# A minibinder at the strands and loops of a DUF669 protein

The binder covers a patch of β-strands on its target, a DUF669 domain-containing protein from Pseudomonadota, along with neighbouring loops and part of a helix. The surface mixes aromatic side chains with many charged and polar ones.

Target sequence: MSYFDFNDANEQSSFDLIPKGTLVRVRMTIRPGGFDDASQGWTGGYATRNDNTGSVYLNCEFVVMEGEYARRKMWSLIGLHSPKGPEWANMGRAFVKAILNSARGVHPGDASPQAQNARRIAGFADLDGIEFLGKVDWEKDQNGQDKAVIKQAIQPDHKDYAALMGAARAPVPSTTTPNAYAQATGRAPVTGRPSWAQ

The starting design is an 83-residue minibinder: MELTEEQEEKAIKVARRLVKAFIEVNKEKYPGKEPIAFFERVGNLVFIVLSDAEDEQNVLDIIFIPLEKVMQEGKLDVREYLN

Modelled complex:
Amino acid sequence: MSYFDFNDANEQSSFDLIPKGTLVRVRMTIRPGGFDDASQGWTGGYATRNDNTGSVYLNCEFVVMEGEYARRKMWSLIGLHSPKGPEWANMGRAFVKAILNSARGVHPGDASPQAQNARRIAGFADLDGIEFLGKVDWEKDQNGQDKAVIKQAIQPDHKDYAALMGAARAPVPSTTTPNAYAQATGRAPVTGRPSWAQ
Amino acid sequence: MELTEEQEEKAIKVARRLVKAFIEVNKEKYPGKEPIAFFERVGNLVFIVLSDAEDEQNVLDIIFIPLEKVMQEGKLDVREYLN
């Protein structure tokens, strides 16, 4: 007589871990932490300071843009400062350099003036919403359970970069010209170079 | 300090046990939250990010423990690193 029809029901969700080593195009966004330090070039309220330890970082979300894992989210921090030494900030700078090379199609060994300019940003707004080719890694929690993270950017020297990112992205404009990512986010870059500083 | 891969894995396991015990002892510090910790080696430090499992971008604390201390004792007083 009457029946319940489940053909229009949504599929049950499964959040399988993205396999380690998977290359994914991601969009990175920064949760604003409201911490500025103009002497370091940290402006726009993007940085976060941990008040317990004095550590400073970018609090980042990475969303997979396409493919099998589209819309998956991953989180990690980009270190800007640690009171315990320079190593965390050095890792953060190296990661941002790799992100810029990946997003802007710049070979890591390219030292031309155009490549050097592509590795400059006017401020953290230039990183907010940037898309690049990430490599999935795993970290364990205190209970030994894994989560997927992005801590590495794949750059144009990698054999699979061109196929996964397509053609090289347009070069980054000079510091006096808004770049495409800044205009896409509705933010114009400010003048001058940010300093990661010492 | 240079460590083998095996020694580094052991140090991270020690840090995980210490942080897990610390979270248990200090649960009242995080009312209504389920703290989750992630671990990475940063030079000669063990880097630990404590977040809310319900919102991993809600960072509750960041702790750096000297790798040398983790390797030498196996019993680390985490209270030394809380302030």

All structures here are computer models, and the effects on binding are predicted from them, not measured. Each variant is made from, and compared with, the best design so far, called the reference. Edited residues always belong to the binder.

## The first strand and the loop beside target Trp75

Predicted affinity for the target after Pro35→Glu + Phe39→Asp + Glu40→Phe is greatly reduced. In the reference, the backbone of binder Pro35 hydrogen-bonds to target Gln142, Phe39 rests against target Asp141 and Gln142, and Glu40 forms a salt bridge with target Lys151 while lying near target Glu139. The variant cannot be placed reliably, so its contacts are unknown. New carboxylates near target Asp141 may be repelled, but no single edit can be blamed. The starting design remains the reference.

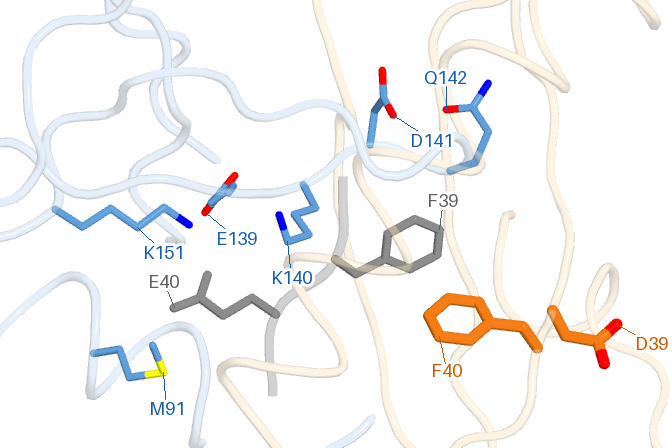
Glu40→Phe and Phe39→Asp, laid onto the reference pose, with old side chains in gray, new ones in orange, and target residues including Glu139, Asp141 and Lys151 in blue. Each close-up shows one of several predicted models, with close polar atoms joined by dashes; the discussion ignores those that don't recur across predictions.

The predicted affinity class for Phe38→Tyr + Gln57→Lys + Ile62→Ser is severely compromised. Binder Phe38 normally lies against target residues 139–141 and Lys147, and Ile62 against target Asn50, Ser55 and Tyr57. Binder Gln57 hydrogen-bonds to target Arg31 and Asn59, beside Trp75. No dependable complex emerges for the variant. A lysine cannot accept hydrogen bonds as glutamine does and would bring positive charge toward Arg31, while serine gives up hydrophobic surface; either could contribute. The edits are dropped.

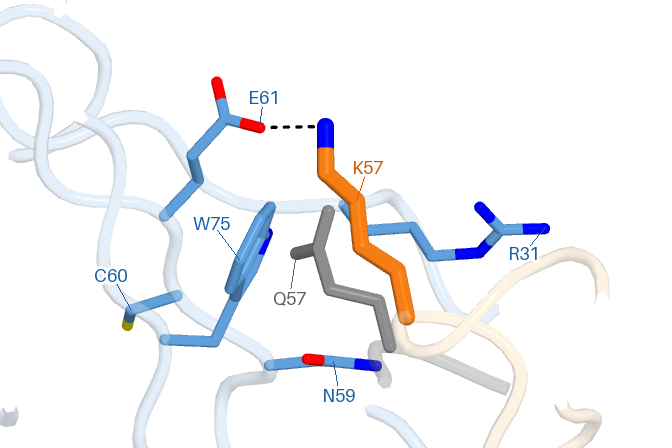
Gln57→Lys beside target Arg31, Asn59 and Trp75.

## The binder's sheet, from target Trp88 to Gln142

Introduced into this binder, Phe47→Tyr is predicted to be neutral for binding. This second-strand ring sits against target Trp88 in both forms, and tyrosine adds a hydrogen bond to target Ser82. That bond may only repay the cost of taking the hydroxyl out of water. Phenylalanine stays.

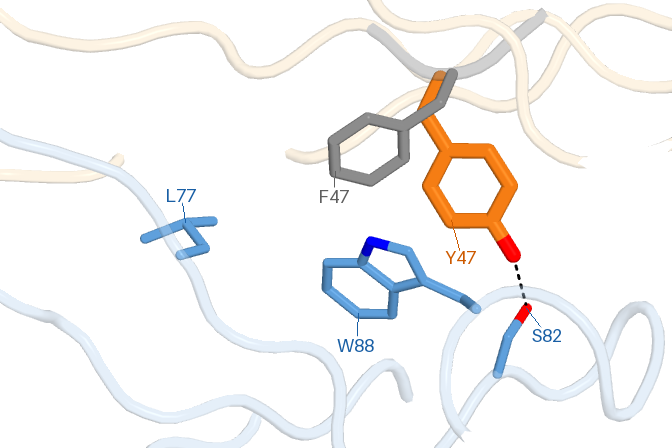
Phe47→Tyr among target Leu77, Ser82 and Trp88.

For Pro35→Leu, the computed binding outlook is positive. Leucine only grazes target Gln142, and the backbone hydrogen bond from this position disappears. Binder Val19 now meets Gln142, and Phe39 trades that residue for target Lys140. Binder Lys20 loses its hydrogen bond to target Asn143, and Val49 leaves target Leu77. Proline constrains a β-strand, so replacing it may let the first strand settle more comfortably. This variant becomes the reference.

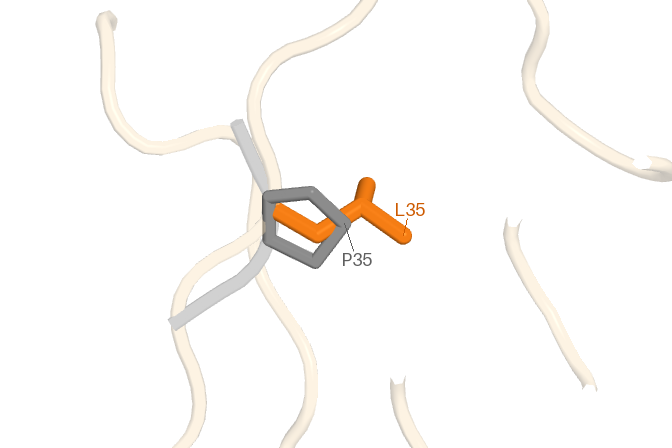
Pro35→Leu, with no target residue near enough to be drawn.

The change Ile62→Gln, on the third strand, brings a steep decline in predicted binding. In the reference, isoleucine leans on target Tyr57 and its backbone hydrogen-bonds to target Thr53. Glutamine still reaches Tyr57, touches target Asn50 and bonds to target Ser55, but the Thr53 bond goes, as does one between binder Gln57 and target Asn59. The site probably prefers a branched, hydrophobic strand residue, which also fits the earlier variant containing Ser62. Isoleucine is retained.

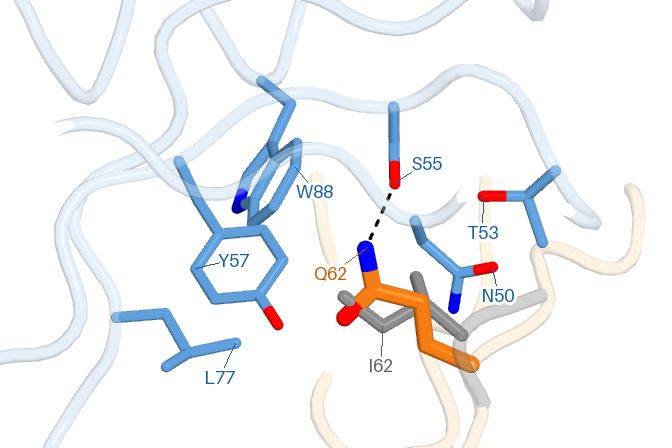
Ile62→Gln with target Asn50, Thr53, Ser55 and Tyr57.

Modelled affinity after Leu45→Phe is essentially unchanged. Leucine, on the second strand, brushes target Lys84 and Glu87. The larger ring sits more firmly against Lys84, and binder Val49 regains target Leu77. Extra contact with a flexible lysine may be worth little, and the edit is not kept.

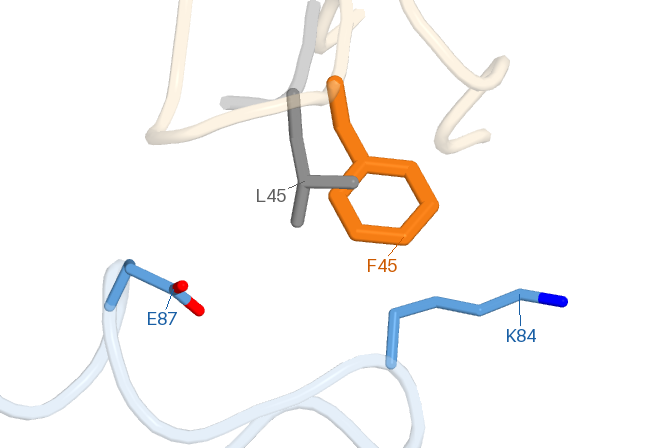
Leu45→Phe next to target Lys84 and Glu87.

## Around the target's Gln142 turn

Lys20→Arg + Ile36→Leu + Ala37→Ile falls into a far poorer class of predicted affinity. On the binder's first helix, Lys20 rests against target Gln142, whereas arginine finds no lasting partner. Leu36 only skims target Asp141, which Ile36 contacts properly. Ile37 preserves alanine's backbone hydrogen bonds to Gln142 and adds side-on contact. Elsewhere, binder Arg16 and Glu40 lose packing with target Gly144 and Lys151, respectively. The altered shapes may disturb the fit around the turn, though these modest differences hardly explain so large a drop. The reference stands.

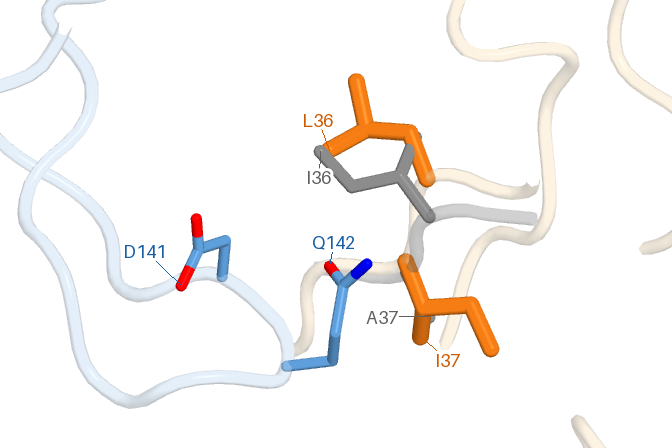
Ala37→Ile and Ile36→Leu beside target Asp141 and Gln142.

Introduced together, Arg16→Gln + Glu40→Ser + Phe47→Met are an improvement for predicted binding. Binder Arg16 lies against target residues 142–144, while glutamine makes only glancing contact with the turn. Ser40 gives up the salt bridge to target Lys151, but replaces a like-charge approach to target Glu139 with a hydrogen bond. Met47 keeps the contact with target Trp88, and binder Val49 again meets target Leu77. Relief of repulsion at Glu139 is an attractive explanation, although no variant isolates it. All three edits join Leu35 in the new reference.

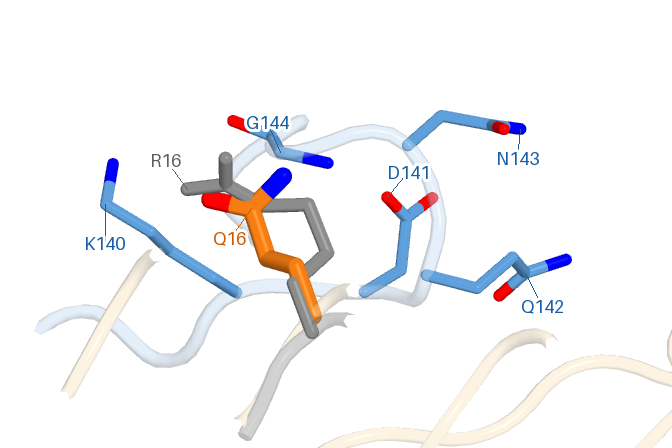
Arg16→Gln alongside target Lys140 through Gly144.

The predicted binding outlook for Phe38→Arg is neutral. The ring spans target Glu139, Lys140, Asp141 and Lys147; arginine keeps only Lys147 and hydrogen-bonds to the backbone of target Trp75. Binder Ile62 gains a backbone bond to target Asn50, while Glu56 loses its salt bridge to target Lys147 and Gln57 a bond to target Asn59. Gains and losses seem to cancel, and Phe38 stays.

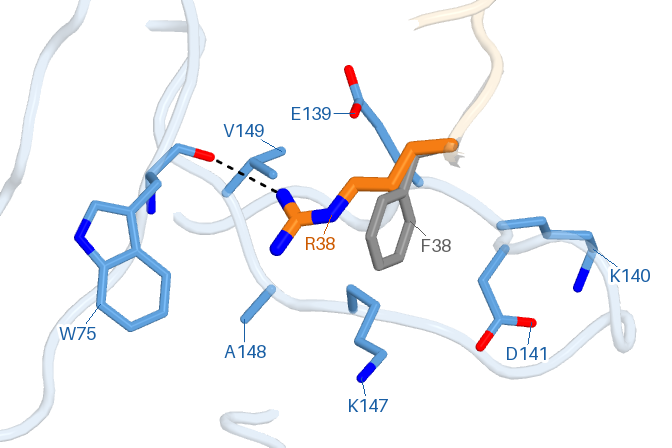
Phe38→Arg with target Trp75, Glu139, Asp141 and Lys147.

With the combined change Phe38→Arg + Asn44→Ser + Lys69→Leu, computed binding stays about the same. Arg38 again exchanges the ring's broad contact for target Trp75 and Lys147. Binder Asn44, in a loop, has no consistent partner, whereas Ser44 hydrogen-bonds to target Glu87 through side chain and backbone. Position 69 remains off the interface. The added bonds bring no evident net benefit, and none of the edits is kept.

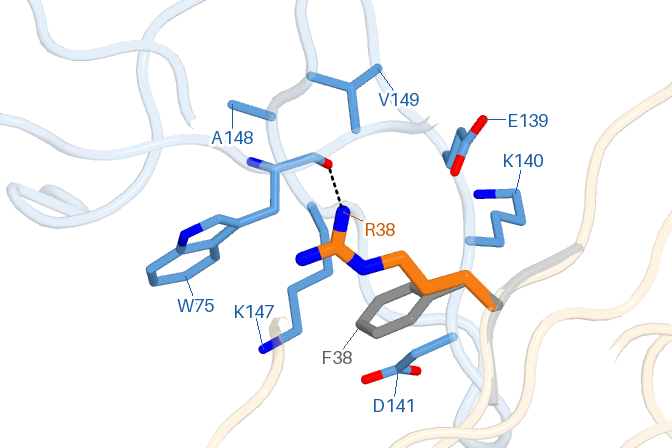
Phe38→Arg in the combined variant, near target Trp75, Glu139 and Lys147.

Expected affinity for the target after Ile23→Val is unchanged. Both side chains reach from the first helix to target Gln142. Binder Lys20 loses touch with that residue, while Leu35 gains a backbone bond to it and Ile36 meets target Asp141. A slightly smaller hydrophobic residue apparently serves equally well. The reference keeps isoleucine.

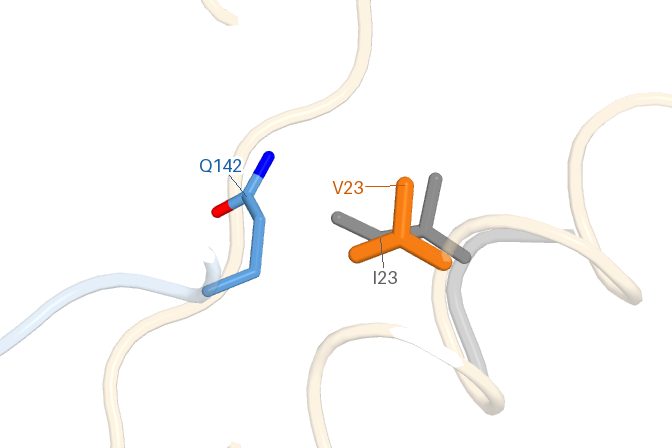
Ile23→Val beside target Gln142.

## The rim near target Lys84 and positions beyond it

On its own, Asn44→Ser leaves predicted affinity badly compromised. Asparagine makes no persistent target contact, and the variant has no trustworthy bound arrangement. Yet the same edit is tolerated alongside Arg38 and Leu69. The contacts do not explain this difference, which could reflect sequence context or uncertainty in the prediction. Asn44 stays.

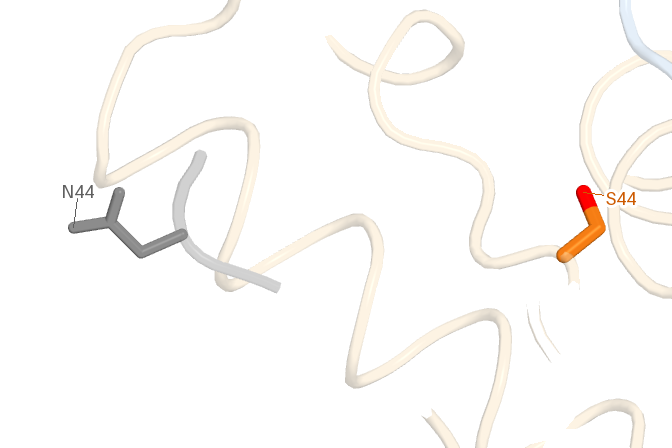
Asn44→Ser laid onto the reference pose, with no target residue close enough to draw.

Built into the reference, Leu45→Gln + Ala53→Lys + Tyr81→Phe is a neutral change for modelled binding. Gln45 replaces leucine's light touch on target Lys84 and Glu87 with a hydrogen bond to the Lys84 backbone. Binder loop positions 53 and 81 have no regular target partner before or after. Binder Ile36, Val59 and Leu60 pick up contacts with target Asp141, Leu77 and Asn52, respectively, to no net effect. Position 45 appears permissive, and the edits are not carried forward.

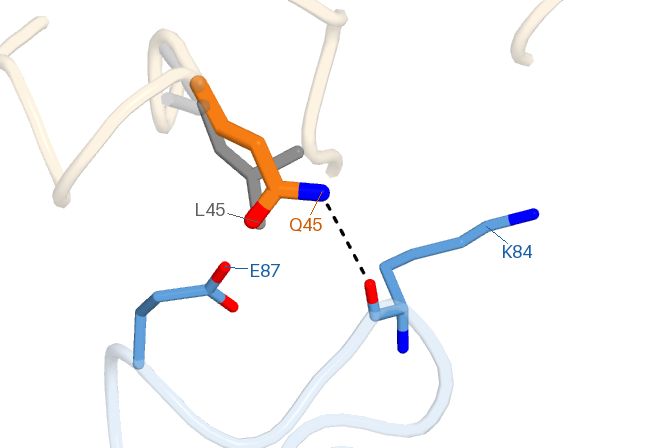
Leu45→Gln next to target Lys84 and Glu87.

For Lys69→Leu, the binding outlook is predicted to be neutral. Neither residue engages the target from this site on the second helix, which probably explains why removing the charge matters so little. Binder Ile36 gains contact with target Asp141, but the reference is unchanged.

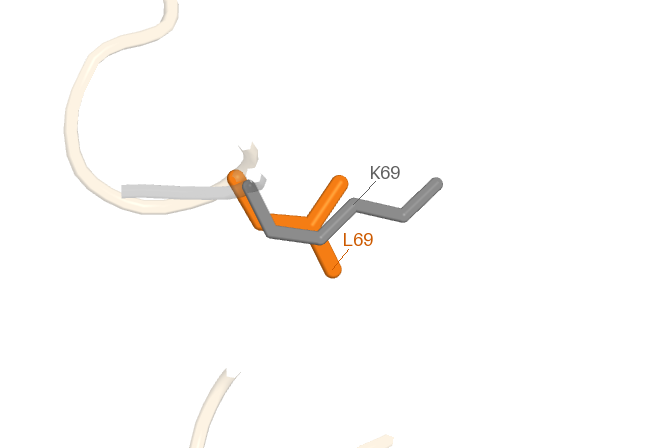
Lys69→Leu, with no target residue within drawing range.

The change Val19→Asp + Asp55→Leu + Phe64→Tyr produces a large decline in predicted binding. In the reference, binder Val19 touches target Gln142, Asp55 forms a salt bridge with target Arg31, and Phe64 nestles against target Ser82, Lys84 and Trp88. The variant's placement is too uncertain to read. Putting charge at a hydrophobic contact, removing the salt bridge or adding a hydroxyl to the ring could each be costly, and their effects cannot be separated. The edits are discarded.

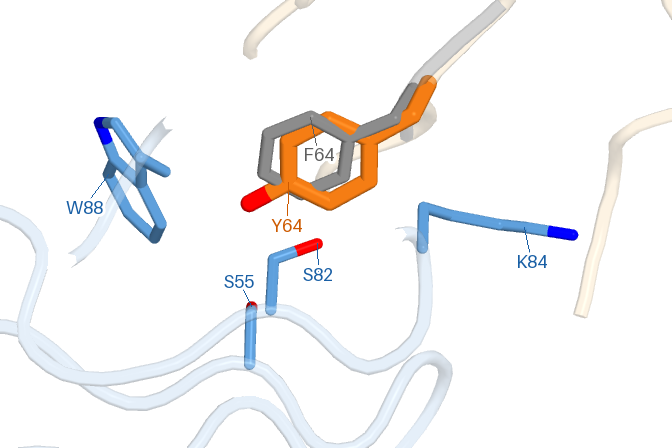
Phe64→Tyr laid onto the reference pose, among target Ser55, Ser82, Lys84 and Trp88.

## The whole interface

The best design carries Arg16→Gln + Pro35→Leu + Glu40→Ser + Phe47→Met. It is predicted to bind far better than the start, with a confidently modelled interface.

Its sequence is: MELTEEQEEKAIKVAQRLVKAFIEVNKEKYPGKELIAFFSRVGNLVMIVLSDAEDEQNVLDIIFIPLEKVMQEGKLDVREYLN

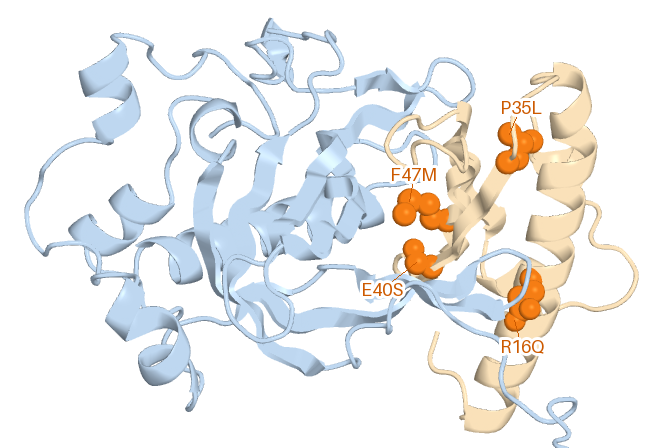
The final complex, with the target in pale blue, the binder in pale orange, and side chains that differ from the start as orange spheres.

The predictions favor a first strand that pairs backbone to backbone with target Gln142 and Lys140, through binder Ala37 and Phe39, with leucine rather than proline at 35. Hydrophobic side chains carry much of the remaining interface: binder Val42, Met47 and Phe64 around target Trp88, Val49 on target Leu77, and Ile62 on target Tyr57. A polar binder loop completes it, with acidic Asp55 and Glu56 facing target Arg31 and Lys147, and the Gln57 amide bonding to target Arg31, Asn59 and Trp75. A small hydrogen-bonding residue opposite target Glu139 is favored, at least together with binder Gln16 and Met47.

Binder positions 23, 38, 45 and 69 tolerate the substitutions tried, and an extra hydrogen bond is no guarantee of better predicted binding. The predictions disfavor a polar residue at 62 and serine alone at 44. Less certainly, since those edits come in groups, they also disfavor new acids or added bulk beside the target's Gln142 turn, and disruption of the polar contacts around target Arg31.